User: What surface does this nanobody cover on its target, the OCT domain of the GTPase Obg from Leifsonia xyli subsp. xyli?

Target: PKTVDDSGFVVKVEGGSEGPVYRVLGAKPERWVAQTDFQNDEAIGYLAARLAKLGVEDQLVRVGAVAGSTVVIGRENGVVFDWEP

Starting nanobody: QVQLQESGGGLVQAGGSLRLSCTTSGFDASKYAMSWFRQAPGEEREFVGAIRGSGGRTDYADSVEGRFTISRDNAKNTFYLQMNSLKTEDTAVYYCARGRPRFTAIGKPESYYVWGQGTQVTVSS

Expert: It covers a strand carrying the target's Phe81, Asp82 and Trp83, along with neighboring helices and loops, a surface that mixes hydrophobic and acidic residues. All structures and effects on binding here are computed predictions, not measurements.

User: The binder's Ala105, in CDR3, rests against target Phe81. Would A105V be an upgrade?

Expert: No, a predicted downgrade from the start. The variant has no reliable pose; valine's branches may crowd the strand.

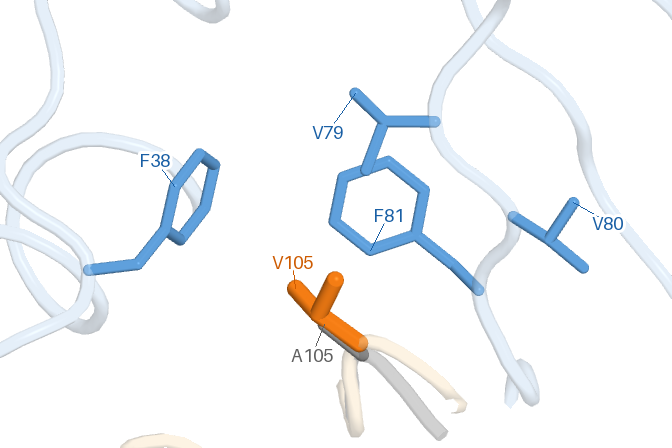
A105V beside target Phe38 and Phe81, with the old side chain gray, the new one orange and target residues blue. Only one of the repeated predictions is pictured each time, with dashes for its possible hydrogen bonds; a bond that most other predictions lack is treated as absent in the text.

User: Binder Phe103 touches target Leu51, Glu57, Phe81 and Trp83, while binder Thr104 pairs backbones with target Asp82. Does F103I with T104K retain, exceed or fall short of the starting binding?

Expert: It falls short in the prediction, with no dependable placement. Losing the aromatic ring may cost packing, but the two edits cannot be separated.

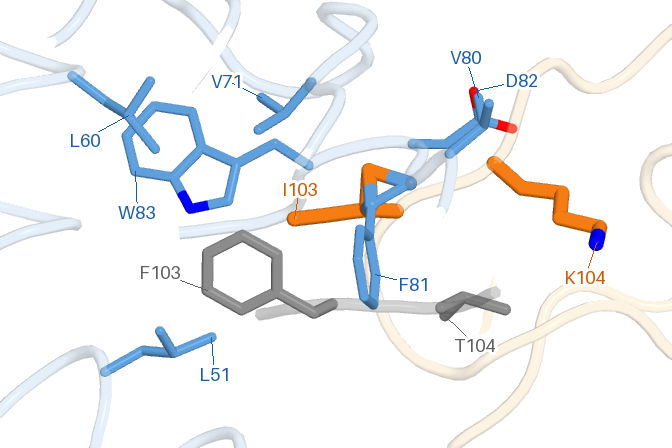
F103I and T104K with target Leu51, Phe81, Asp82 and Trp83.

User: Back at the alanine against target Phe81, does A105S improve binding over the start?

Expert: No, predicted binding declines, and the pose is uncertain. With valine also losing, this spot seems to suit something both small and nonpolar.

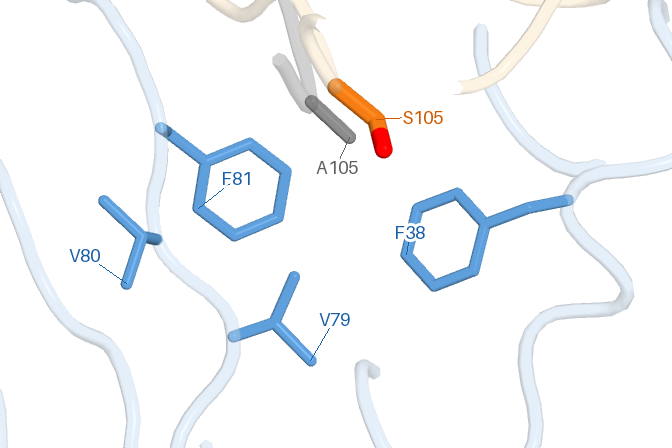
A105S with target Phe38 and Phe81.

User: The binder's Ser54, in CDR2, touches target Ala67. Suppose S54R goes in: is that an upgrade?

Expert: No, a computed downgrade. No trustworthy pose emerges, and the contacts do not explain the loss.

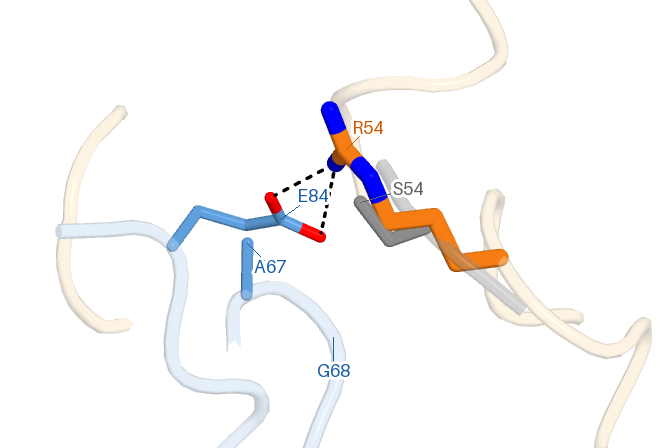
S54R with target Ala67, Gly68 and Glu84.

User: F103Y adds a hydroxyl to the ring lying against target Leu51 and Trp83. Is binding retained?

Expert: It is predicted to fall short of the start. Its contacts are unresolved, but the hydroxyl may land among hydrophobic groups without a hydrogen-bond partner.

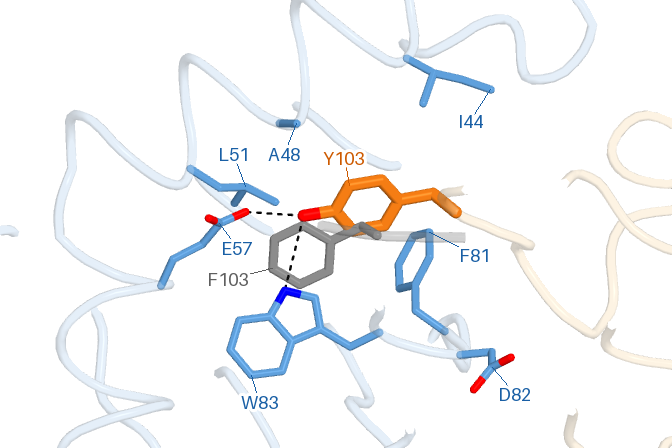
F103Y with target Leu51, Glu57, Phe81 and Trp83.

User: Does T104I, at the backbone bond to target Asp82, improve on the start?

Expert: No, modelled binding declines, with no clear pose. Isoleucine has the same backbone groups as threonine, so that bond alone does not explain it.

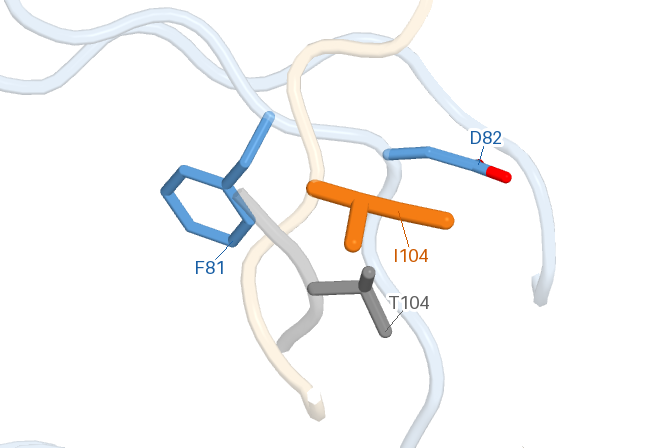
T104I with target Phe81 and Asp82.

User: Binder Gly53 hydrogen-bonds through its backbone to target Glu84. Would G53Q be an upgrade?

Expert: No, a downgrade is expected, and the binder's placement is unsure. CDR2 may need glycine's small size or unusual backbone angles here.

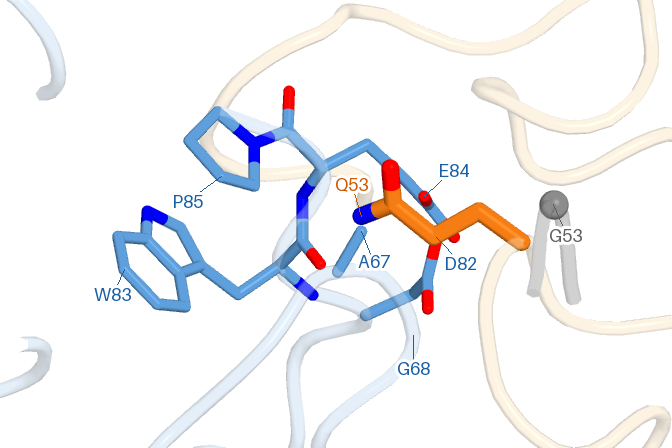
G53Q with target Gly68, Asp82 and Glu84.

User: F103M and T104L change the ring against target Trp83 and the residue paired with target Asp82. Does this step retain the starting binding?

Expert: It falls short as modelled, without a settled pose. Flexible methionine may replace a flat ring poorly, though either edit could be responsible.

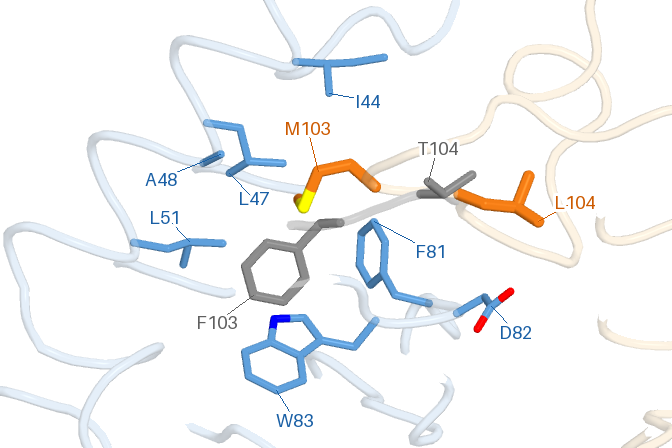
F103M and T104L with target Leu51, Phe81, Asp82 and Trp83.

User: The binder's Ala33, in CDR1, lies against target Asp82. Does A33F improve binding?

Expert: No, computed binding declines, leaving no reliable contacts to read. A bulky hydrophobic ring probably makes a poor neighbor for that carboxylate.

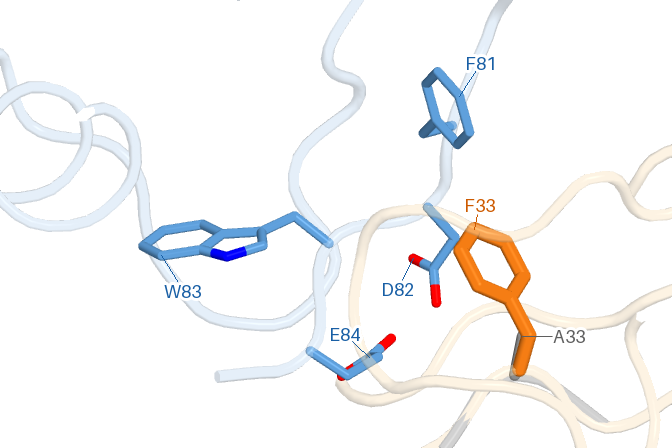
A33F with target Asp82 and Glu84.

User: Suppose A33R, beside target Asp82, comes with F103I, beside target Leu51 and Trp83. Is that an upgrade?

Expert: No, a predicted downgrade with an uncertain pose, so the start remains the best design so far. Arginine's bulk, the missing ring or both could be the cause.

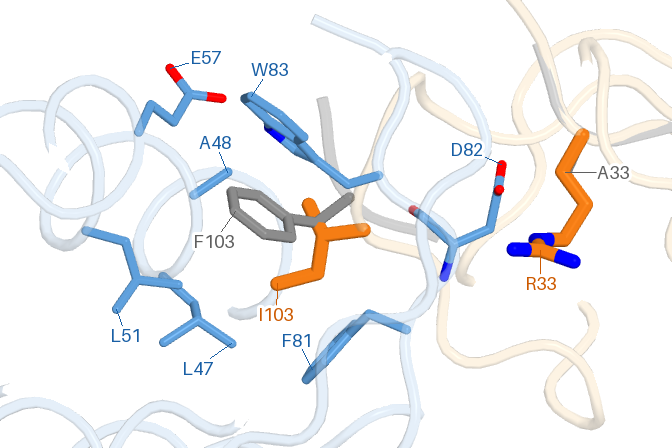
A33R and F103I with target Leu51, Asp82 and Trp83.

User: Binder Arg52 hydrogen-bonds to target Thr70 and forms a salt bridge with target Asp82. Does R52S retain, exceed or fall short of the starting binding?

Expert: It exceeds it in the prediction, and R52S is carried forward. Ser52 sits against target Gly68, while binder Ser54 loses its packing against target Ala67 and binder Arg57 its salt bridge to target Glu18. The long arginine may have cost more in crowding than its polar bonds repaid.

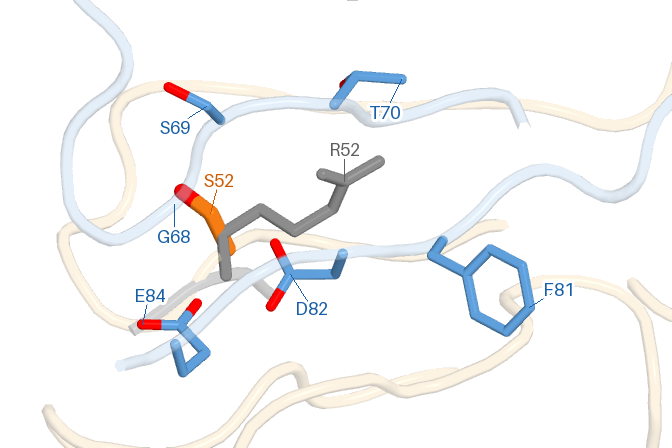
R52S with target Gly68, Thr70 and Asp82.

User: In that design, binder Arg100 makes a salt bridge and a hydrogen bond to target Asp41 and touches Ile44. Binder Phe103 contacts target Ala48, Leu51, Glu57, Val71, Phe81 and Trp83. Does R100S with F103W improve binding?

Expert: Yes, predicted binding improves greatly, making this the best design so far. Trp103 keeps those hydrophobic neighbors, adds target Leu60 and Ile73, and hydrogen-bonds to Glu57. Ser100 only grazes target Ile44, while binder Tyr113 now meets target Asp41 and bonds to the backbone of Phe38.

The larger indole probably fills the pocket between helices and strands more fully, with a ring NH positioned differently from tyrosine's hydroxyl. Shortening residue 100 may also make room for Tyr113. Neither edit appears alone, so the credit cannot be divided.

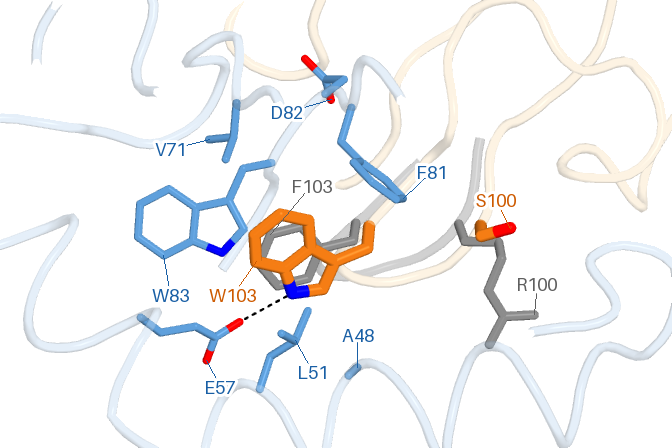
R100S and F103W with target Ala48, Leu51, Glu57, Val71 and Trp83.

User: Binder Ala33 still touches target Asp82, and binder Ser54 just brushes target Ala67 and Glu84. Would A33N with S54K be an upgrade?

Expert: No, more of a wash as modelled, so neither is kept. Asn33 hydrogen-bonds to Asp82, and Lys54 finds no lasting partner. Binder Ser52 loses target Gly68, and binder Arg57 trades contacts with target Glu18 and Ser69 for packing against Thr70. Gains and losses may cancel.

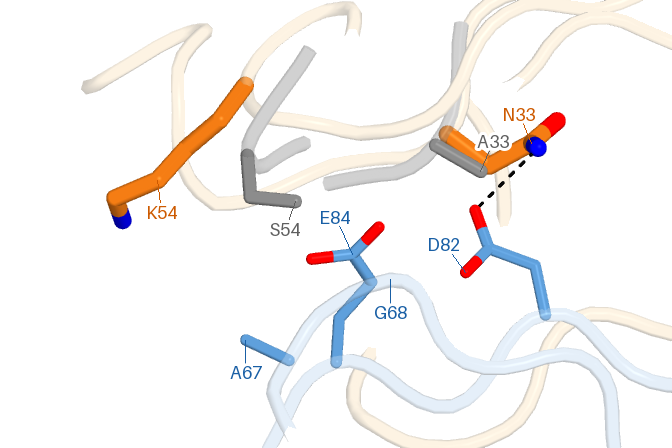
A33N and S54K with target Ala67, Asp82 and Glu84.

User: Binder Lys31 skims target Glu84, and binder Glu110 lies against target Phe38 and Gln39. Does K31S with E110G retain the binding of the best design so far?

Expert: It is predicted to retain it, and the edits are not adopted. Ser31 and Gly110 make only glancing contact with those same partners, and binder Tyr113 loses its bond to Phe38. These contacts seem peripheral.

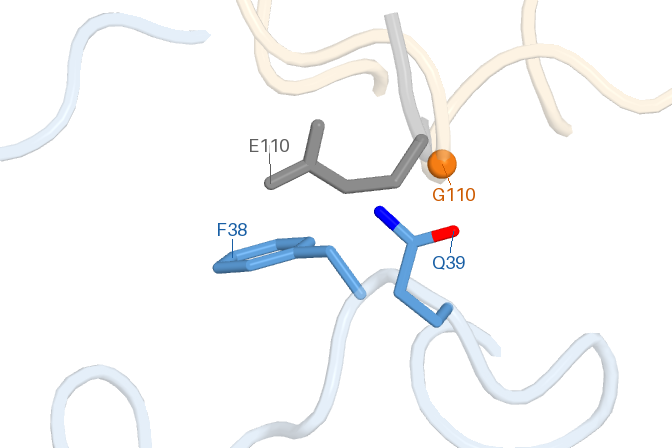
E110G with target Phe38 and Gln39.

User: Binder Lys108 leans on target Phe38 and Val79. Does K108V improve binding?

Expert: No, computed binding is on a par, and lysine stays. Valine keeps only the Phe38 contact, suggesting that neither the charge nor the reach to Val79 matters much.

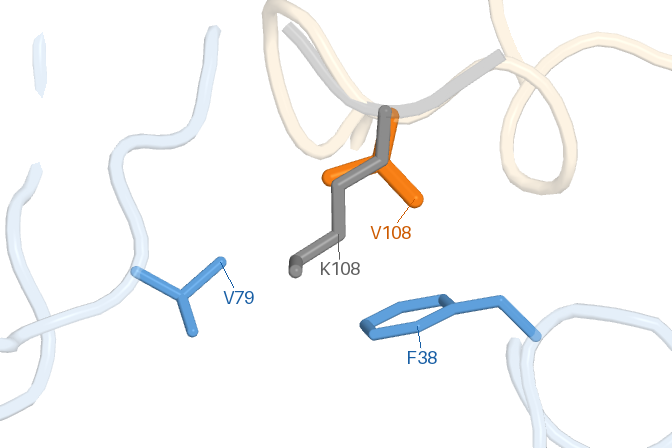
K108V with target Phe38 and Val79.

User: Suppose A33R alone replaces the alanine against target Asp82. Would that step be an upgrade?

Expert: No, a large predicted downgrade, with no dependable pose. Despite the complementary charge, space seems limiting: alanine and asparagine are accommodated, while phenylalanine and arginine lose.

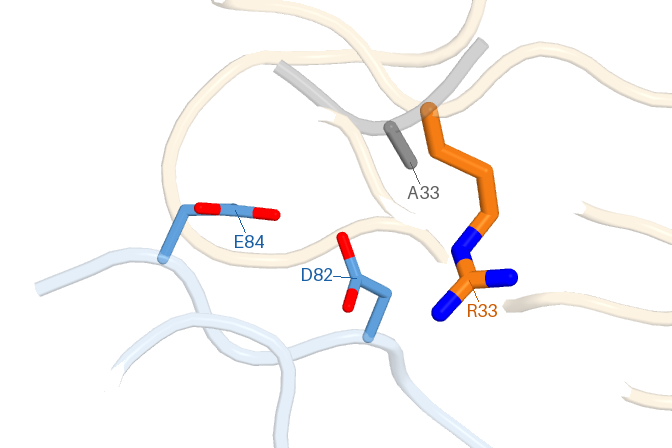
A33R with target Asp82 and Glu84.

User: G53R changes the glycine bonded to target Glu84, and K108S the lysine on target Phe38 and Val79. Does the pair retain, exceed or fall short of the best design so far?

Expert: It falls far short in the prediction and cannot be placed reliably. G53R is the likelier cause, since glutamine also loses there and position 108 tolerates valine, but this step does not isolate it.

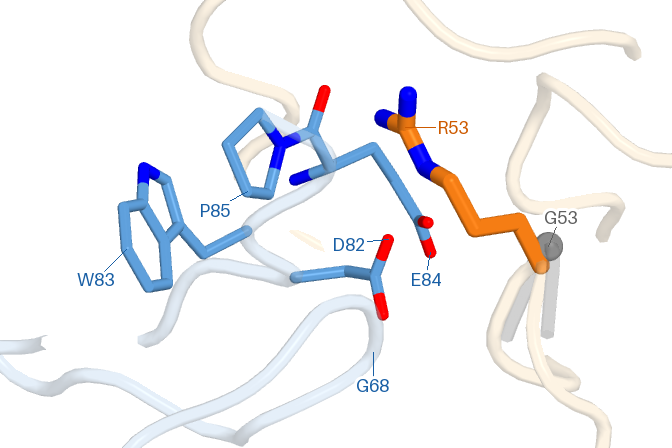
G53R with target Gly68, Asp82 and Glu84.

User: Binder Ile106 pairs backbones with target Val80 and lies along Val80, Phe81 and Asp82. Does I106Y, with G53Y at the bond to target Glu84, improve binding?

Expert: No, expected binding declines sharply, and the pose is unresolved. Either ring could obstruct a close backbone approach, and replacing the glycine may be enough by itself.

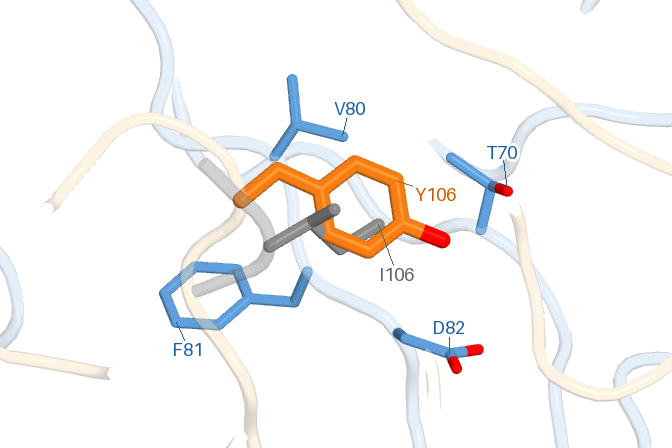
I106Y with target Thr70, Val80, Phe81 and Asp82.

User: Which design ranks best overall?

Expert: The one carrying R52S, R100S and F103W, which has a confidently modelled interface and is predicted to bind far better than the start.

Final nanobody: QVQLQESGGGLVQAGGSLRLSCTTSGFDASKYAMSWFRQAPGEEREFVGAISGSGGRTDYADSVEGRFTISRDNAKNTFYLQMNSLKTEDTAVYYCARGSPRWTAIGKPESYYVWGQGTQVTVSS

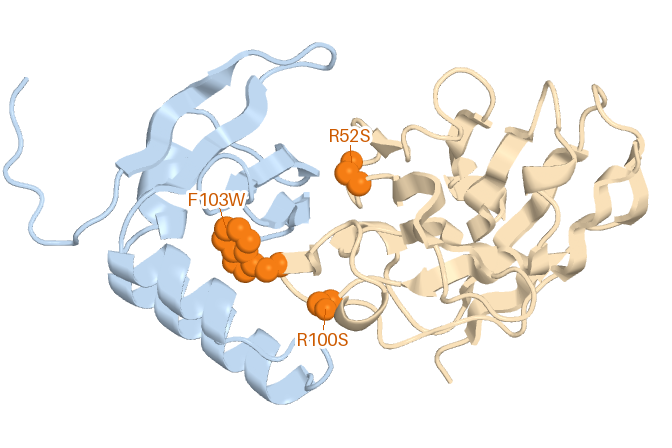
The whole final complex, with the target pale blue, the binder pale orange and side chains that differ from the start as orange spheres.

User: What does this target want from a binder?

Expert: The predictions favor a CDR3 whose Arg102, Thr104 and Ile106 pair backbones with target Glu84, Asp82 and Val80. Tryptophan at binder position 103, favored together with serine at 100, fills the hydrophobic pocket and joins Arg102 in engaging target Glu57. Binder Tyr113 covers target Asp41 and Ile44, and binder Arg57 bonds to target Glu18, Pro20 and Thr70.

Around that core, they favor small binder residues: serine at 52, glycine at 53, alanine at 105 and something compact at 33. Positions 31, 108 and 110 appear more forgiving. They disfavor bulk at 33 or 53, arginine at 54, tyrosine and probably nonaromatic residues at 103, and isoleucine at 104. Although this surface is acidic, placing arginine near its carboxylates does not by itself improve predicted binding.